Editing a minibinder against a cupin type-2 domain-containing protein

The target is a cupin type-2 domain-containing protein.

Target sequence: MKVEKSSNIKKLPVEVEGAKKAAIRWLLSKDDGAENFAMRMFELQPGGFTPLHTHPHEHEVFIIEGQGILMYEGKQHKFDAEYVIFVPGNEQHQFKNTGDSVLRFLCIIPASAS

Starting minibinder: GNKMGEKNWFVAIVKLRGDEIEEINQVSEPLTEKEAKKRAKEVRKRVKKYYPYEPYVVVYFAAEVKNGMSKSKELWEKVEEIVKEILR

Every structure and binding outcome here is a prediction, not a measurement.

The first round makes E23R in the binder's second strand, where E23 hydrogen-bonds to and rests against target H53. Placed in the starting design, the edit shifts predicted binding very unfavorably and is dropped. The arginine lies against target H55 instead, and binder N25 trades its bond to the target E17 backbone for one to H53. A long, positive side chain seems a poor substitute for the carboxylate beside this histidine.

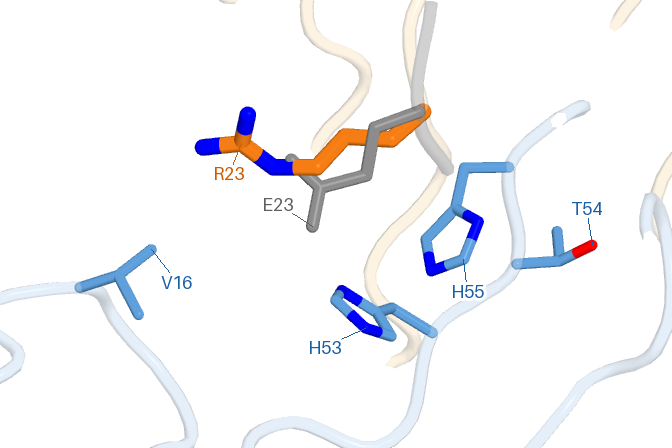
E23R near target H53, T54 and H55, with the old side chain gray, the new one orange and the target's residues blue. Throughout, dashed lines are the polar contacts of just the one model drawn; some don't hold up in repeat predictions, and the text doesn't count them.

E20K reverses a charge earlier in that strand, where E20 has no lasting contact with the target. It likely wins on binding, giving a new best design so far. The lysine makes no lasting contact either, but binder W76 gains hydrogen bonds to target T54 and the N90 backbone. The benefit appears indirect.

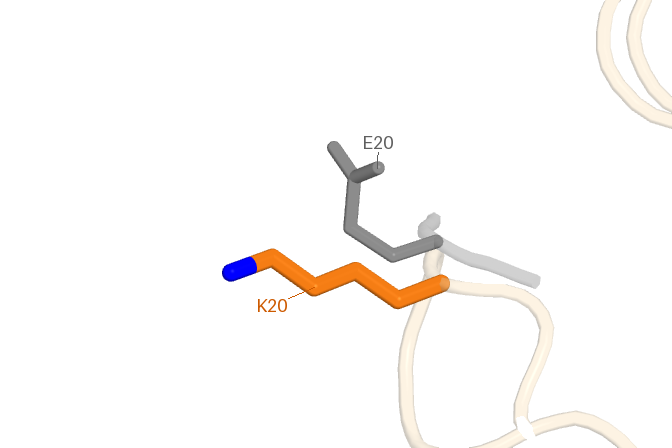
E20K, with no target residue close enough to be drawn.

N25V replaces a second-strand asparagine that hydrogen-bonds to the backbone of target E17. For this variant, predicted affinity declines steeply, and the edit is discarded. The binder can no longer be placed reliably on the target. Valine has no polar group to offer that backbone, which probably matters.

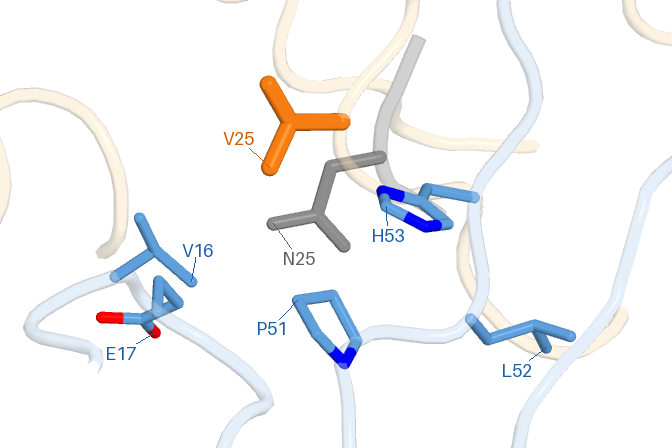
N25V laid onto the earlier design's pose, near target V16, E17 and H53.

I13Q alters the first strand, where I13 leans on target E17. The variant is set against the best design so far, and its modelled binding is far inferior, with no dependable pose. Isoleucine favors strands and can cover the nonpolar stem of a glutamate, and glutamine may do both less well. I13 stays.

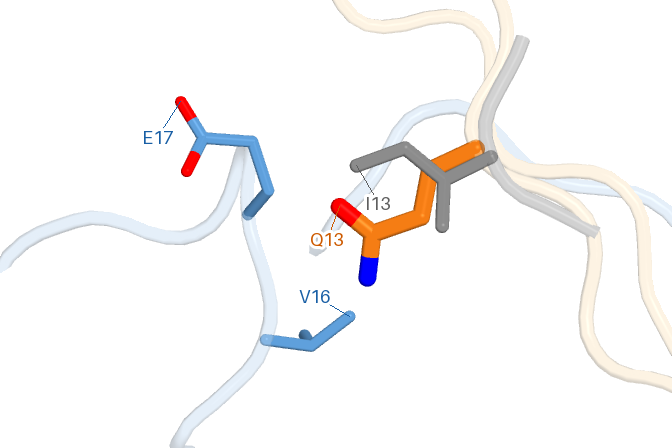
I13Q near target V16 and E17.

The next round combines I24L/Q26I/K66Y. In the second strand, I24 and Q26 pair backbone to backbone with target T54 and L52, respectively, and pack against them, while loop residue K66 touches target E73. With these edits applied, binding is presumably much reduced, and none is kept. No convincing complex emerges. Altered side chains may disturb the strand pairing, but no single edit can be blamed.

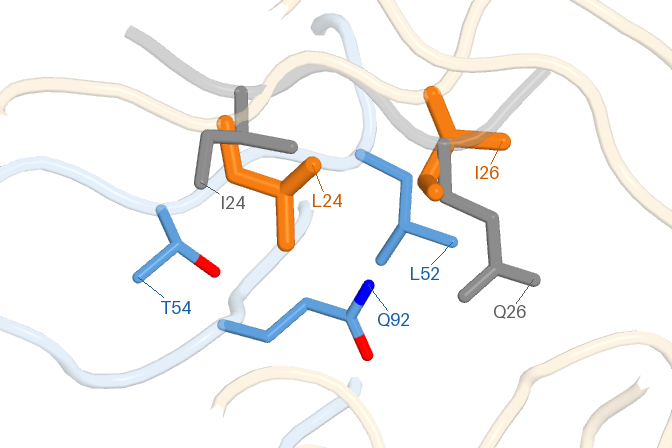
Q26I and I24L near target L52, T54 and Q92.

N25Q/Y51L/S72Y changes residues that bond to the target's backbone: N25 and loop residue Y51 at E17, and S72, in the second helix, at Q92. Y51 also lies against target E15 and V16. As a result of these edits, much predicted affinity is lost, and they are set aside. The binder's placement becomes uncertain. Such bonds need the right reach, so the longer side chains at 25 and 72 are plausible but unproven causes.

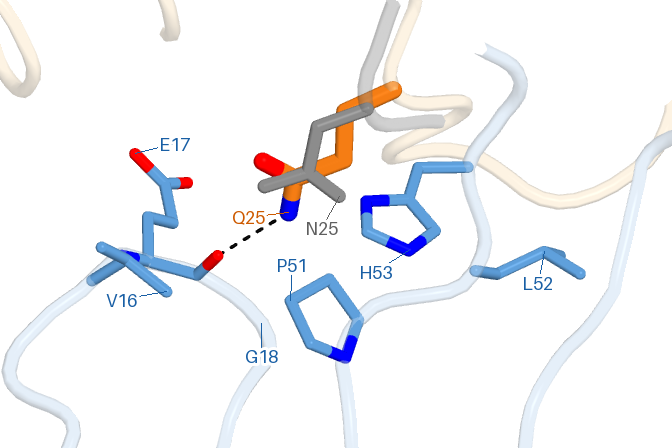
N25Q near target V16, E17 and H53.

S70P edits a loop serine that hydrogen-bonds to target Q92 through both backbone and side chain. In the best design so far, it shifts computed binding strongly for the worse and is rejected. Proline only grazes Q92, while binder Q26 gains a bond to Q92 and M69 reaches target G74. The rigid ring, which lacks a backbone NH, may distort the loop.

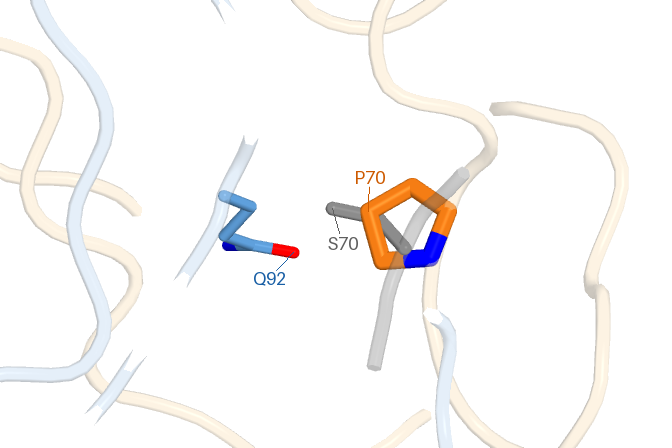
S70P beside target Q92.

I21V trims a second-strand residue that just brushes target P56. It likely loses on binding, so I21 remains. Valine makes no persistent contact, and although binder S72 now touches target E91, W76 loses its bond to the N90 backbone. The extra carbon of isoleucine may help position this edge of the interface.

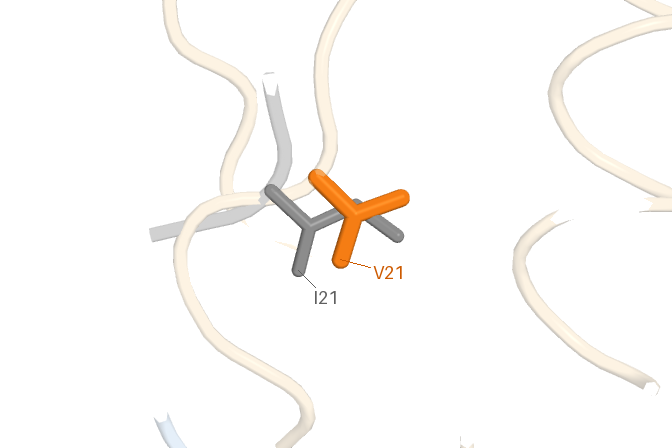
I21V, with no target residue near enough to be shown.

I24T/K66L/S72R revisits the binder's contacts with target T54, E73 and the Q92 backbone, respectively. For this variant, expected affinity falls sharply, and the edits are abandoned. No trustworthy pose is found. Threonine offers T54 less nonpolar surface, and arginine may crowd the serine's site, though their effects cannot be separated from that of K66L.

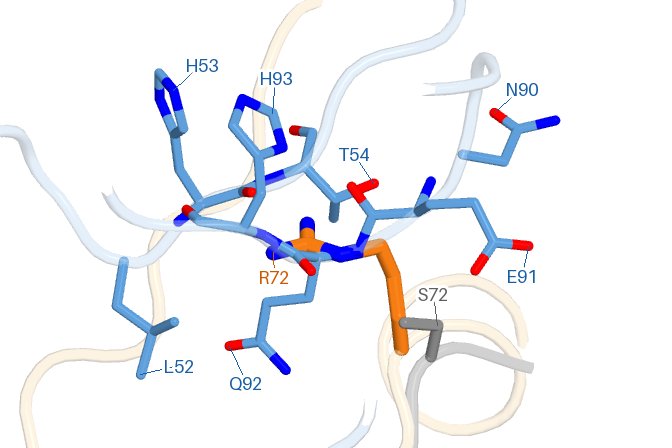
S72R laid onto the earlier design's pose, near target T54, N90, E91 and Q92.

E22M/Y51H pairs a second-strand position that skims target T54, H55 and P56 with the tyrosine that covers target E15 and V16 and bonds to the E17 backbone. Set against the best design so far, the variant shows superior predicted binding, and both edits are carried forward. M22 skims the same residues, and H51 merely brushes E15. The contacts do not explain the gain, but the tyrosine appears dispensable.

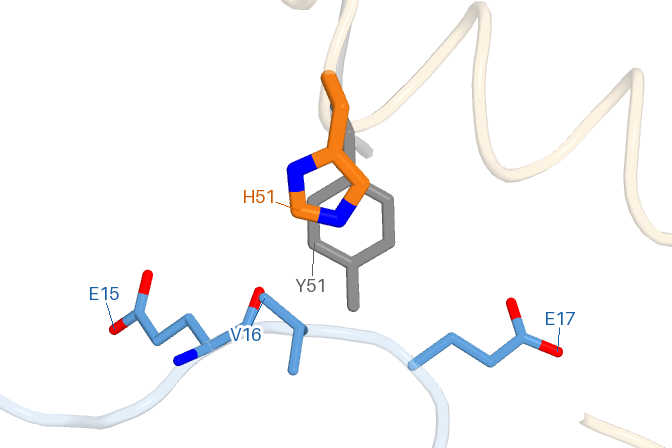
Y51H near target E15, V16 and E17.

V43A/R46N/L75D edits both helices. In the first, V43 grazes target E17 and R46 forms a salt bridge with it; in the second, L75 rests on target T54. With these edits applied, binding is presumably greatly weakened, and they are dropped. None of the new residues holds a contact, binder I24 stops packing against T54, and S70 releases target Q92. Losing the charge pair and placing an acid at a nonpolar contact could each contribute.

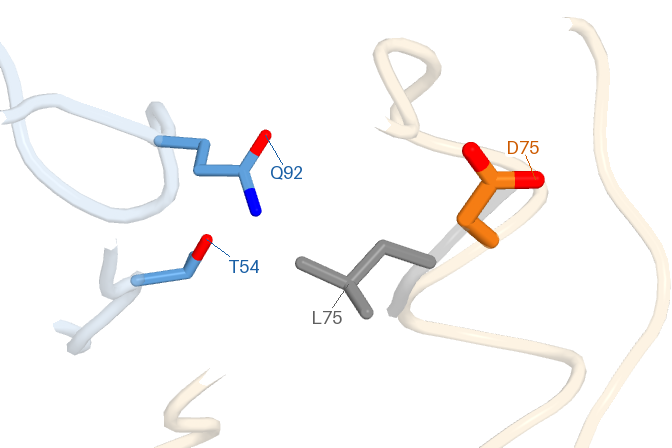
L75D near target T54 and Q92.

N25T returns to the asparagine bonded to the target E17 backbone. As a result of the edit, predicted affinity is lost, though less than with valine earlier, and N25 is retained. Threonine lies against target H53 without making the E17 bond, and binder W76 loses its bonds to target T54 and N90. Asparagine seems to have the right combination of polarity and reach.

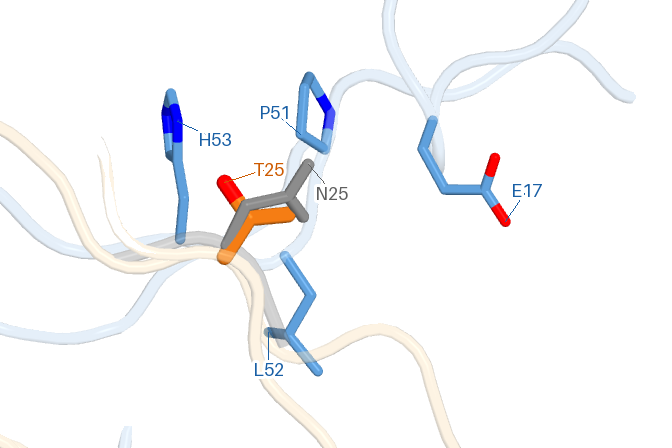
N25T near target E17, P51, L52 and H53.

F10I/K38E/S70A changes a first-strand and a first-helix residue, neither in regular contact with the target, along with the serine bonded to target Q92. Together they shift predicted binding favorably and join the best design so far. I10 and E38 make no lasting contact, and A70 only brushes Q92. Binder Q26 now bonds to Q92, N25 packs against target H53 and K66 against G74, while L75 leaves T54. No edit can be credited alone, but the serine's bonds are evidently not essential.

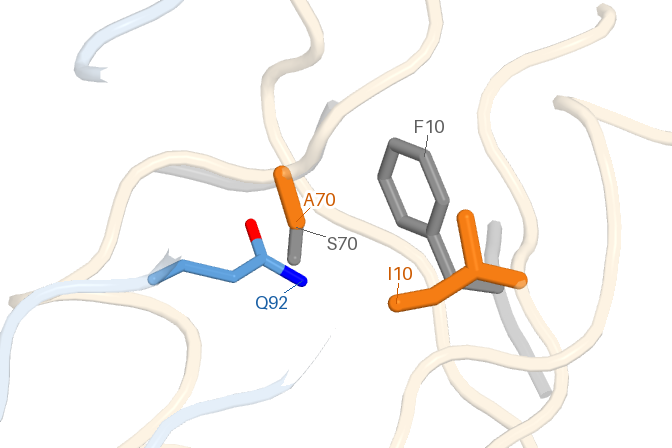
S70A and F10I, with target Q92 drawn.

Q26M/M69N involves the glutamine that pairs with target L52 and bonds to Q92, and a loop methionine nestled among target L52, M71, Y72 and Q92. The pair likely loses heavily on binding and is not adopted. M26 keeps the backbone pairing but cannot make the side-chain bond, and N69 touches only L52 and G74. A short, polar residue probably fills this largely nonpolar patch poorly, though either edit could be responsible.

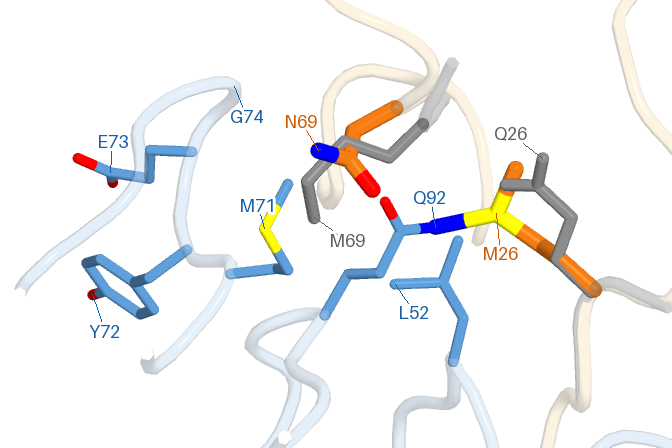
M69N and Q26M near target L52, M71, Y72 and Q92.

A70Q enlarges the alanine that lightly touches target Q92. For this variant, computed affinity declines markedly, so A70 stays. The loss comes despite a restored backbone bond to Q92 and the separation of binder K66 from the like-charged target K75. The contacts do not account for it, but together with the proline result it suggests that the loop prefers a small residue that leaves its backbone free.

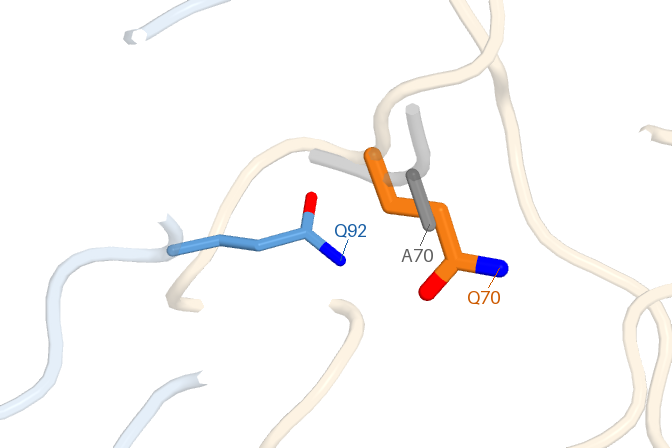
A70Q beside target Q92.

V27K/N67Y changes loop residues: V27 rests on target E17, and N67 lies against target G74 and bonds to its backbone. Set against the best design so far, the variant has far inferior modelled binding and is discarded. K27 adds a salt bridge to E17, while Y67 keeps touching G74 but loses the bond. The new charge pair may not repay that loss, or lysine may itself fit badly.

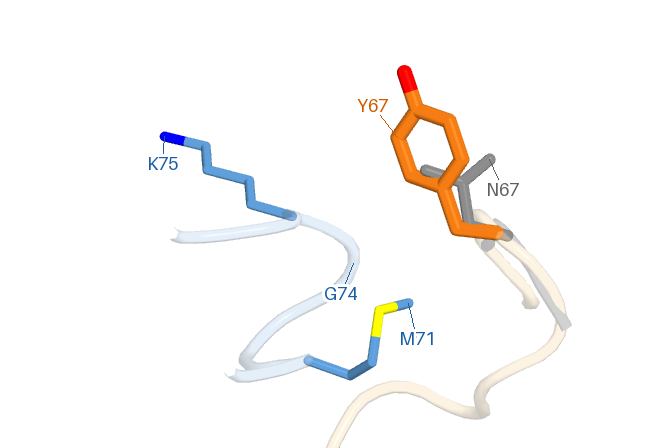
N67Y near target M71, G74 and K75.

The overall best design carries F10I/E20K/E22M/K38E/Y51H/S70A. It has a confidently modelled interface and is predicted to bind far better than the start.

Final sequence: GNKMGEKNWIVAIVKLRGDKIMEINQVSEPLTEKEAKERAKEVRKRVKKYHPYEPYVVVYFAAEVKNGMAKSKELWEKVEEIVKEILR

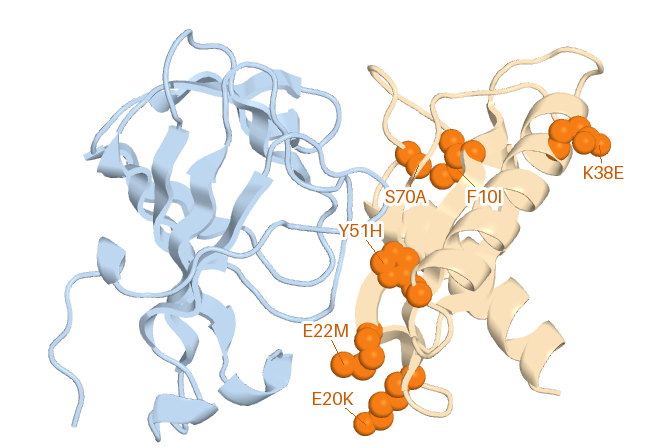
The final complex, with the target pale blue, the binder pale orange and the side chains that differ from the start as orange spheres.

The predictions favor a binder whose second strand pairs with target L52 and T54 through I24 and Q26, with glutamate at 23 for target H53 and asparagine at 25 for the target E17 backbone. Binder I13 and V27 give E17 nonpolar cover, and R46 supplies an opposite charge. Further along, the favored design has a long nonpolar M69 against target L52, M71 and Y72, a short amide at 67 for the G74 backbone, and small residues at 70 and 72 and leucine at 75 around Q92. Its large aromatic W76 spans target T54, H55, P56 and N90. Several of these preferences rest on combined edits, and W76 is never varied.

The predicted gains come from edits at the margins of the interface or away from it. The models argue against arginine at 23, a polar residue at 13, a shorter one at 21, replacing N25, and proline or a long side chain at 70. An added hydrogen bond or salt bridge does not by itself signal better predicted binding.